Residue replacements in a nanobody directed at a RelE/StbE family toxin

The target was an Apilactobacillus mRNA interferase toxin of the RelE/StbE family, from a type II toxin-antitoxin system.

Target sequence: MIVTGVNLMAKLRFRPSRDFNIELKRLSKLDRSIVSEVRAAIDILLEMNSLPEEFKDHQLKNELSDYREFHIRDTPKYRQPSQINDVIITYSVNYGDLVLTAIHIGTHKSIFGK

Starting nanobody (numbered sequentially, not by an antibody scheme): QVQLQESGGGLVQPGGSLRLSCAASGFTFSDAGMSWVRQAPGEGREWVSGISASGGSTDYADSVKGRFTIARDNVKNTLYLLMDSLKSDDTAVYYCAKSYLDQPRTALRFLASWGQGTQVTVSS

This is the structural model for those sequences.
């Protein structure tokens, strides 16, 4: 039975990848507040099964379409991107295993090569 | 599941006062920072005030400083907003929001869990 508007996958477990943990640790040495911001975003995502629009959560395209990304921080309008003001997280969800895997955290450049 | 229920709104004259309340359940209230956010018709959401989990730190938007007071009762799991010297510009739906960061001033993106809101109308 499928109930419209009800997610049968009510609770996801969080599993950070090894790369994610390494990248987060590096960022935390530059700005410790990123750790609490990341934890907050993940808690919202797990608790609500979605993120507020300000995070710009979306599915990636083409060969990356199994993955999603959202923005922890956006570069301010009048500034250049930096390691601590352009911060995104890529992730995937396995609905069979009920696991959300955080894959990478970093800048658009560091994750996508641009 | 987080549940937030705002109350205490209504119609008041300019210069009047109101006290908003927010009853919280479904989470450990004393572990979470809280905020009040308002939305006037046809406008974006505006952060109004925030308070740390312990209640020891508060902050206010410039538009309401000196007129509004945020408070919390961690025994009754209730958040308050005491509004004095109300102006027509204060007319909005007021929302109670759980902050996922324990900071009195928290960006809207980290205020993910919201109540249904209570209408405050200041008529001239």
């Amino acid at each position: 039975m499928i109930v419209t508007g009800v997610n049968l996958m009510a609770k996801l477990r969080f599993r950070p990848s090894r790369d994610f943990n390494i990248e987060l640790k590096r960022l935390s040495k530059l700005d410790r507040s990123i750790v609490s911001e990341v934890r907050a975003a993940i808690d919202i995502l797990l608790e609500m099964n979605s993120l507020p629009e300000e995070f710009k959560d979306h599915q990636l395209k083409n060969e990356l379409s199994d993955y999603r990304e959202f923005h922890i921080r956006d570069t301010p309008k009048y500034r250049q991107p930096s390691q601590i003001n352009d911060v995104i997280i890529t992730y995937s969800v396995n609905y069979g295993d009920l696991v959300l895997t955080a894959i990478h955290i970093g800048t658009h450049k560091s994750i996508f090569g641009k | 599941q987080v549940q937030l229920q705002e109350s205490g709104g209504g119609l008041v004259q300019p210069g009047g006062s109101l006290r908003l309340s927010c009853a919280a359940s479904g989470f450990t209230f004393s572990d979470a920072g809280m905020s009040w956010v308002r939305q006037a018709p046809g406008e974006g959401r505006e952060w109004v005030s925030g308070i740390s989990a312990s209640g020891g730190s508060t902050d206010y938007a410039d538009s309401v400083k000196g007129r509004f007071t945020i408070a919390r009762d961690n025994v009754k799991n209730t958040l308050y907003l005491l509004m004095d010297s109300l102006k027509s510009d204060d007319t909005a739906v007021y929302y109670c929001a759980k902050s996922y960061l324990d900071q009195p001033r928290t960006a809207l993106r980290f205020l993910a869990s919201w109540g249904q809101g209570t209408q405050v109308t200041v008529s001239s």

All structures and outcomes were computational predictions, and none came from an assay.

When S30R and S113W were introduced into the starting nanobody, predicted binding improved. In CDR3, Ser113 had only grazed target Met48, whereas Trp113 packed against it, although binder Ala112 lost its contacts with target Ile44 and Pro52. Position 30 in CDR1 made no lasting contact in either form. A broad indole ring suits a methionine, making Trp113 the likelier contributor, but the replacements were not separated. This mutant became the template, the best design so far and the basis for further replacements.

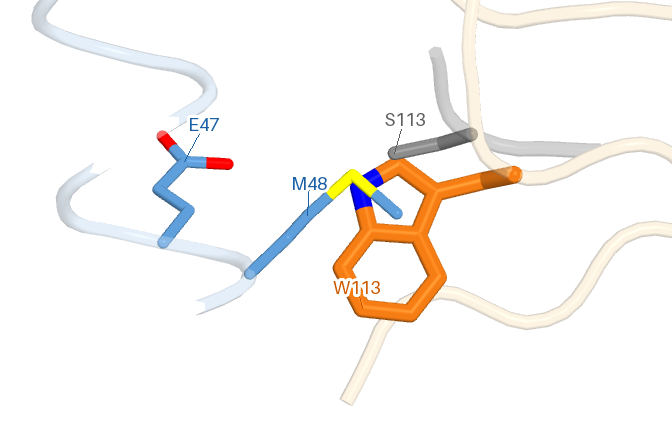
S113W beside target Glu47 and Met48, with the old side chain in gray, the new one in orange and target residues in blue. Dashes in these pictures mark polar contacts in a single prediction; the text counts only contacts that most of the models share.

The M34I/G56D/K98R mutant looked like a better binder than the template in the prediction. Arg98 in CDR3 kept the salt bridge that Lys98 had made with target Glu47, while positions 34 (CDR1) and 56 (CDR2) had no stable target contact. The guanidinium group may have paired better with the carboxylate, but the contacts did not reveal the source of the gain. All three replacements were carried forward.

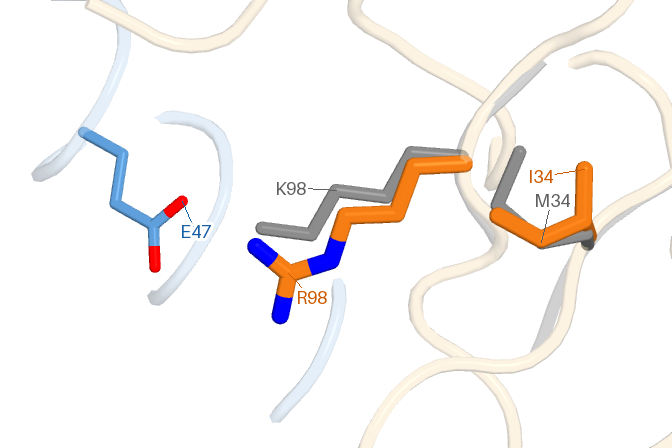
K98R and M34I, shown with target Glu47.

For R98N with F110Q, the predicted outcome was a large loss of affinity. Asn98, short and neutral, lost the salt bridge to target Glu47. Phe110 in CDR3 had lain against target Glu37, Ala40 and Phe55; in an altered binding orientation, Gln110 still met Phe55 and hydrogen-bonded to the backbone of Glu37 and Ala41. These bonds apparently did not make up for the missing charge and aromatic ring.

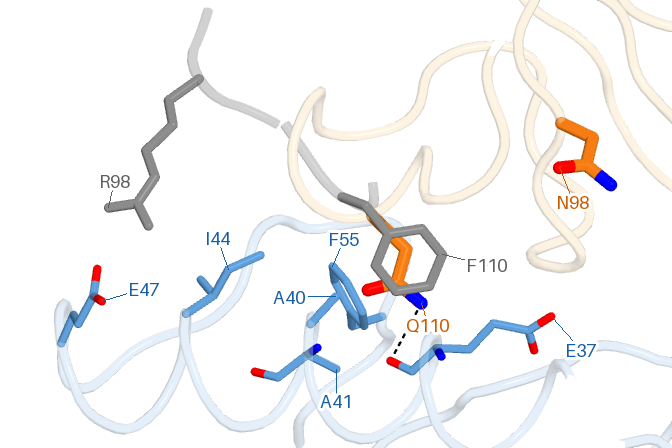
F110Q and R98N among target Glu37, Ala40, Ala41, Glu47 and Phe55.

With D31S, R109K and W113S introduced, the computed verdict was impaired binding. Lys109 in CDR3 preserved the arginine's packing on target Glu54 and Phe55 and its hydrogen bond to the Ile72 backbone, but not that to His71. Ser113 and neighbouring Ala112 no longer engaged target Met48, and binder position 31 remained without a steady partner. Either the lost bond or the lost packing could have been responsible.

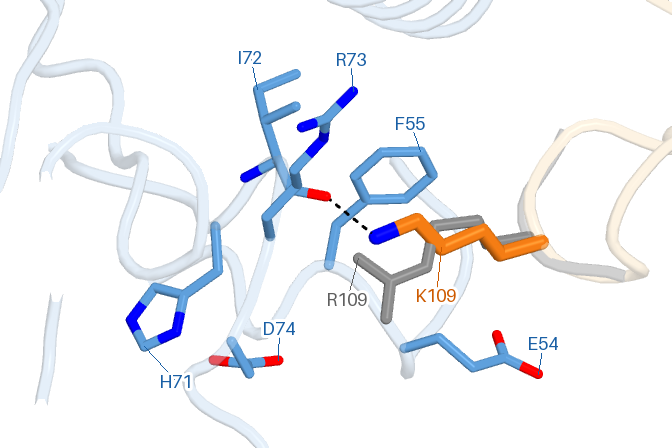
R109K near target Glu54, Phe55, His71 and Ile72.

The L101K/R109Q/F110V mutant was modelled as a worse binder than the template. Leu101 in CDR3 had rested on target Ser36 and Ala40. The nanobody now sat differently, with Lys101 taking over the former contacts of Arg109 at target Glu54, Phe55, His71 and Ile72. Gln109 moved to target Ile44, and Val110 retained only Phe55. The exchange suggested that the site beside the target's His71 and Ile72 favored a long, positively charged side chain.

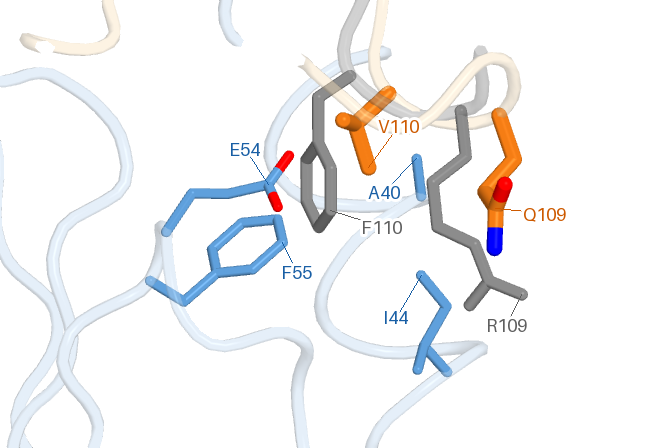
R109Q and F110V with target Ala40, Ile44, Glu54 and Phe55, the old binder superimposed on the new pose.

For L101I with R109P, the prediction was a steep fall in affinity. No reliable binding arrangement emerged, so new contacts could not be assigned. Proline cannot donate the hydrogen bonds that Arg109 had made to the target backbone, and it may also have distorted CDR3. The contribution of Ile101 was unresolved.

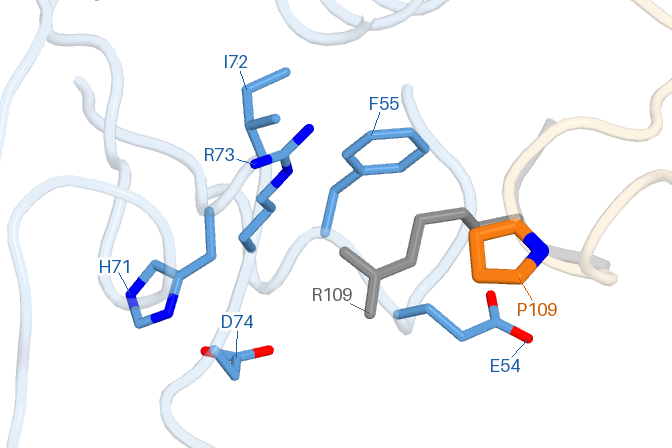
R109P overlaid on the earlier design's pose, near target Glu54, Phe55, His71 and Ile72.

When L101H and R109F were introduced, predicted binding was severely impaired. The nanobody could not be placed with confidence. Phenylalanine might in principle pack against target Phe55, but it lacks the charge and hydrogen-bond donors of Arg109, while His101 put a polar ring where leucine had covered target Ala40.

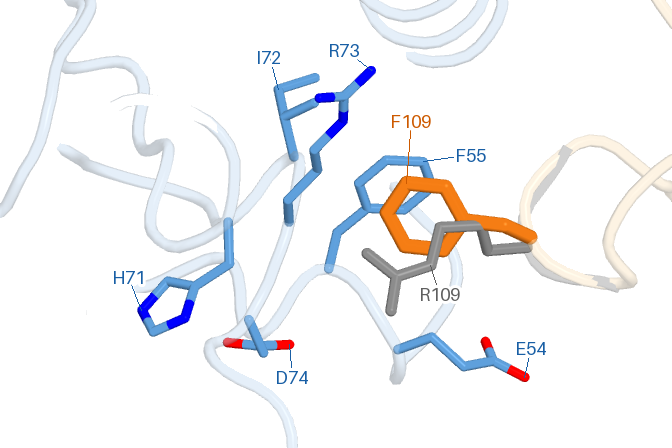
R109F placed on the earlier design's pose, beside target Glu54, Phe55, His71 and Ile72.

The R98K/L101A/R109W mutant appeared in the model to be a far worse binder than the template, and its position on the target was uncertain. Lys98 had previously been able to pair with target Glu47, so suspicion fell mainly on the shortened side chain at binder position 101 and the bulky, uncharged ring at 109.

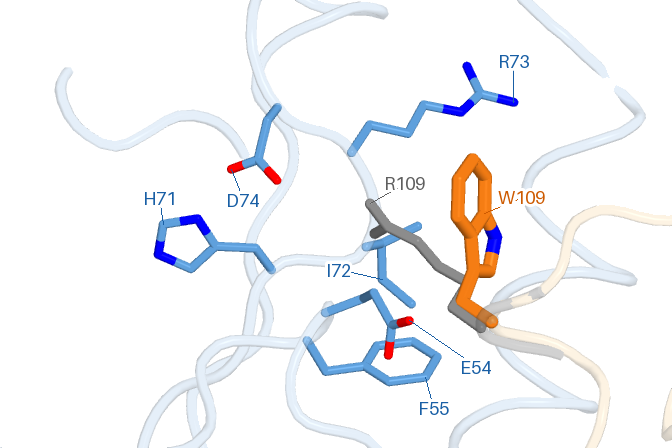
R109W superimposed on the earlier design's pose, with target Glu54, Phe55, His71 and Ile72.

For Q103D with R109K, the predicted outcome was a gain of affinity. Lys109 again packed against target Glu54 and Phe55 and bonded to the Ile72 backbone, without the arginine's bond to His71. Position 103 in CDR3 had no persistent contact before or after, so the contacts did not explain the gain. Lysine was evidently acceptable at 109, which pointed to the other replacements in the earlier D31S/R109K/W113S loss. The Q103D/R109K mutant became the template.

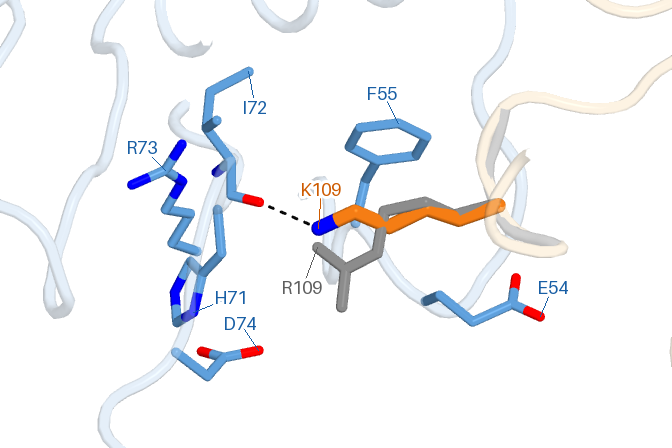
R109K alongside target Glu54, Phe55 and His71 to Asp74.

On introduction of A32F, L101I and W113S, computed binding deteriorated sharply. Ile101 kept the leucine's contacts with target Ser36 and Ala40 and added Glu37, but Ser113 only brushed target Met48. Phe32 in CDR1, like the alanine, had no steady target contact. Loss of the tryptophan packing was a plausible cause, and the larger residue at 32 may have crowded the binder's own loops.

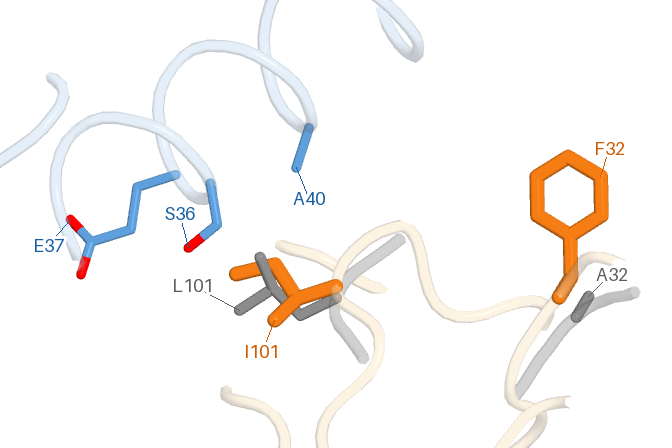
L101I and A32F, shown with target Ser36, Glu37 and Ala40.

The Y100H/K109V mutant was predicted to bind far less well than the template and gave no dependable complex. Tyr100 in CDR3 had spanned target Ala40, Asp43, Ile44 and Glu47 along a helix and hydrogen-bonded to Glu47. Histidine offers less surface, and valine has neither the reach nor the amino group of Lys109, so both sites may have been weakened.

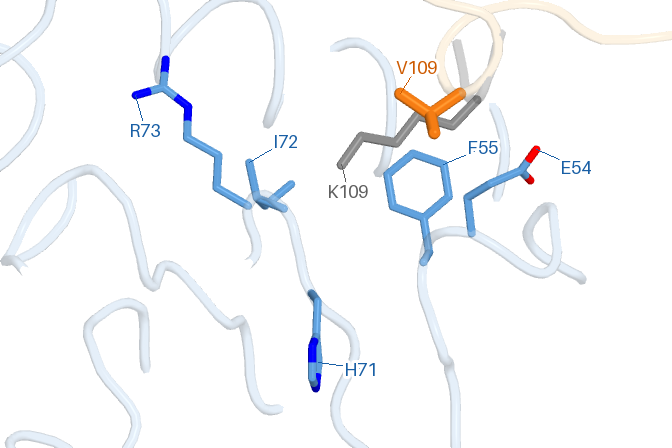
K109V overlaid on the earlier design's pose, near target Glu54, Phe55, His71 and Ile72.

For Y100I with K109F, a large loss of affinity was computed, again without a well-defined binding mode. Both replacements kept hydrophobic bulk but removed the groups that had bonded to target Glu47 and the Ile72 backbone, suggesting that bulk alone was insufficient at one or both positions.

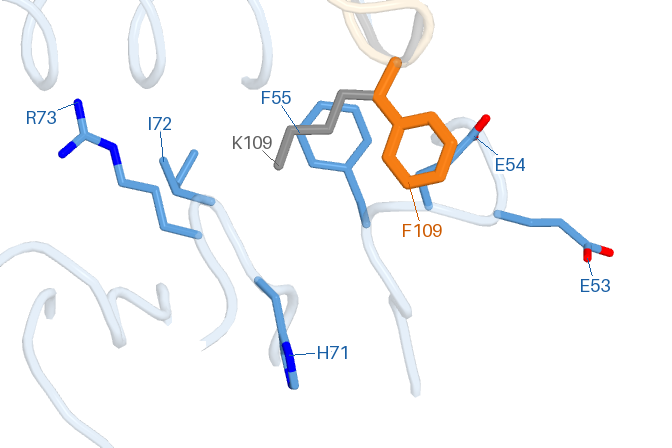
K109F placed on the earlier design's pose, beside target Glu54, Phe55, His71 and Ile72.

When A32S, K109R and W113S were introduced, the predicted verdict was impairment. The restored Arg109 lay against target Glu54 and Phe55 but lacked the lysine's backbone hydrogen bond. Ser113 scarcely reached target Met48, binder Ala112 regained contact with target Ile44, and Ser32 found no stable partner. Since arginine had served well in earlier templates, removal of Trp113 was the more consistent explanation, though it was not isolated.

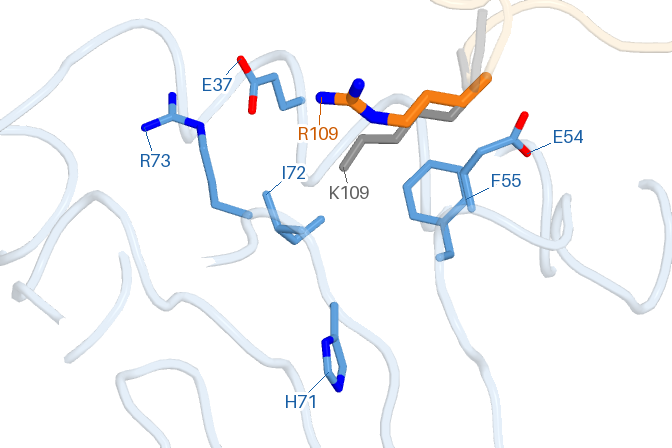
K109R with target Glu37, Glu54, Phe55, His71 and Ile72.

The L108T/L111V/W113F mutant looked, as modelled, like a much poorer binder than the template. CDR3 positions 108 and 111 kept their marginal contacts with target Glu54 and Pro52, respectively, while Phe113 only skimmed target Met48. The smaller ring apparently could not cover the methionine as the indole had. The two leucines may also have supported the shape of the loop.

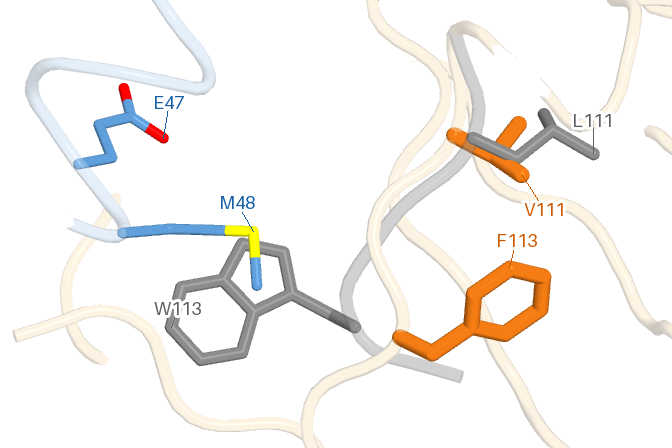
W113F and L111V, shown with target Glu47 and Met48.

For L101I with W113S, the predicted outcome was reduced affinity. Ile101 held target Ala40 but exchanged Ser36 for Glu37, and Ser113 lost hold of target Met48. This mutant differed from A32F/L101I/W113S only in retaining Ala32, and its milder loss suggested that Phe32 had carried a cost of its own.

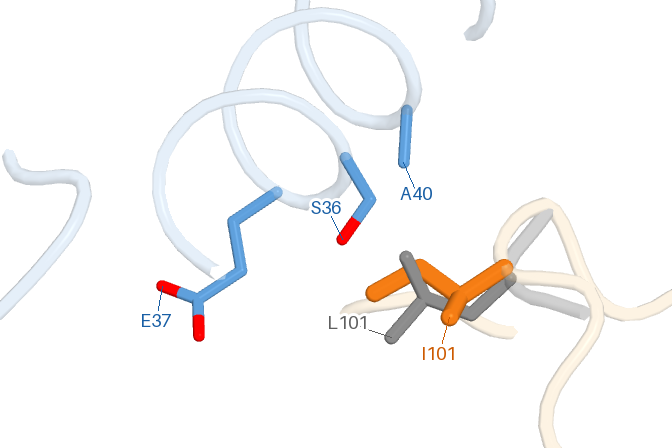
L101I beside target Ser36, Glu37 and Ala40.

With Y100W and K109M introduced, modelled binding was greatly impaired, and no trustworthy placement was obtained. Methionine approaches lysine in length but cannot donate its hydrogen bond to target Ile72. Tryptophan at 100 is larger than tyrosine and lacks its hydroxyl, so it may have fitted poorly beside target Glu47. The two effects could not be separated.

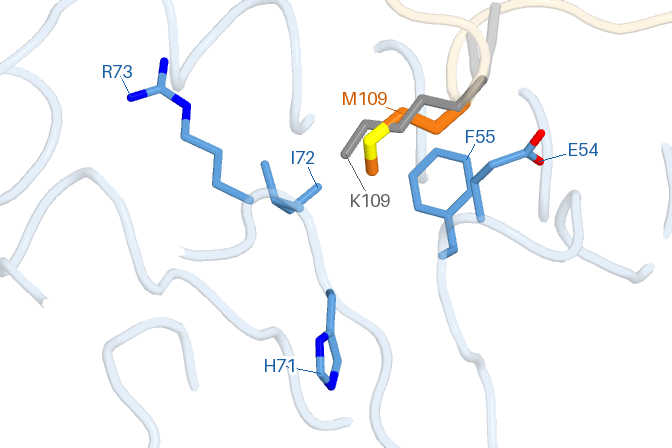
K109M near target Glu54, Phe55, His71 and Ile72.

The Y100K/L108H/W113F mutant was expected from the prediction to be a far weaker binder than the template. Lys100 kept contact with target Ala40 and Ile44, lost Asp43 and formed a salt bridge with Glu47. Binder Arg98 lost its own bridge to that glutamate, suggesting competition between the two cations. His108 gave up a faint contact with target Glu54, and Phe113 hardly met Met48. New contacts from Lys109 to the target His71 backbone and from Phe110 to target Ala41 did not compensate.

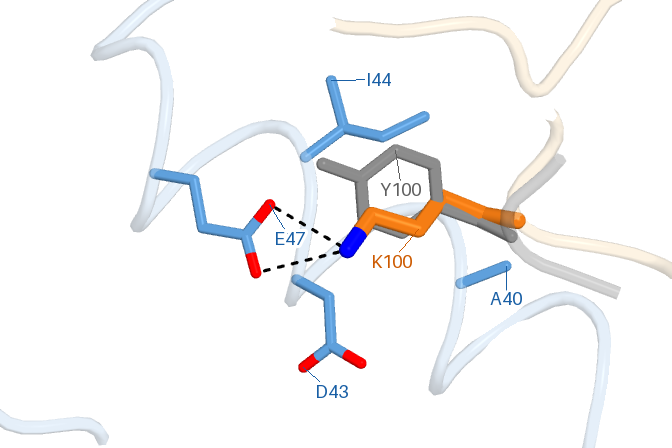
Y100K beside target Ala40, Asp43, Ile44 and Glu47.

For Y100F, F110L and W113Y together, the predicted outcome was a major loss of affinity, and the complex was too uncertain for contacts to be assigned. Although each replacement was conservative, together they removed the hydroxyl facing target Glu47, the ring against target Phe55 and the indole over target Met48. Several modest losses of fit may have accumulated.

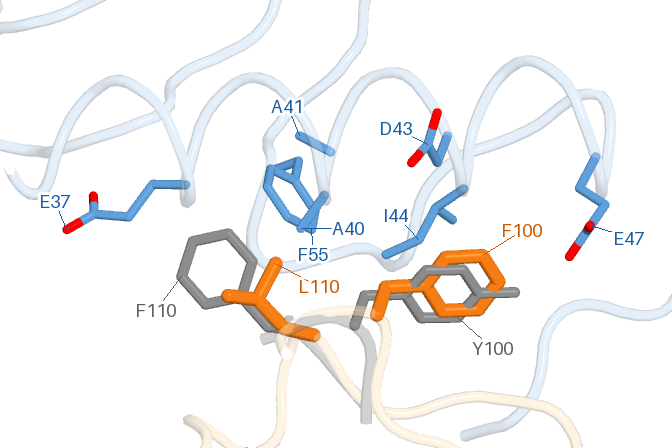
Y100F and F110L overlaid on the earlier design's pose, with target Glu37, Ala40, Ile44, Glu47 and Phe55.

The best design overall was the template established by Q103D/R109K, which also carried S30R, M34I, G56D, K98R and S113W. It was predicted to bind far better than the starting nanobody, and its interface was modelled with confidence.

Final sequence: QVQLQESGGGLVQPGGSLRLSCAASGFTFRDAGISWVRQAPGEGREWVSGISASGDSTDYADSVKGRFTIARDNVKNTLYLLMDSLKSDDTAVYYCARSYLDDPRTALKFLAWWGQGTQVTVSS

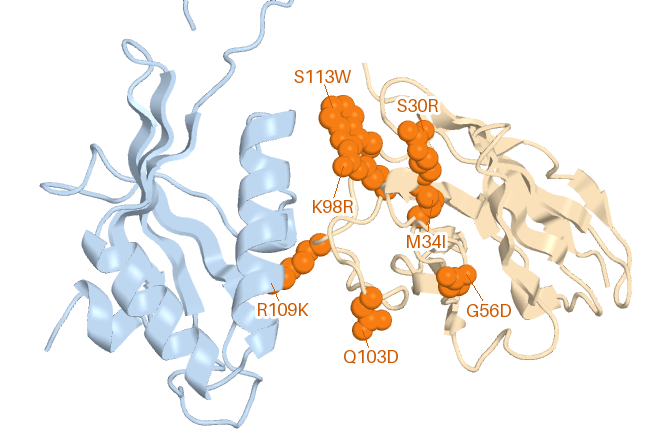
The whole final complex, with the target in pale blue, the binder in pale orange and side chains that differ from the start as orange spheres.

The predictions favored an interface carried by CDR3. Along the target's helical surface, they favored a cation at binder position 98 to pair with Glu47 (arginine in the best design), Tyr100 to cover Ala40, Asp43 and Ile44 and bond to Glu47, Leu101 against Ser36 and Ala40, and the large ring of Trp113 on Met48. Binder Phe110 supplied an aromatic surface for target Glu37, Ala40 and Phe55. Binder position 109 was best served by lysine or arginine, long enough to lie along target Glu54 and Phe55 and able to donate a hydrogen bond to the backbone around Ile72.

The predictions disfavored every mutant with an uncharged residue at 109, a smaller residue in place of Trp113, or a replacement of Tyr100, Leu101 or Phe110, and bulk at position 32 also appeared costly. Because replacements were always made in groups, these preferences were inferred from combinations, and the value of the retained changes outside the interface remained unknown.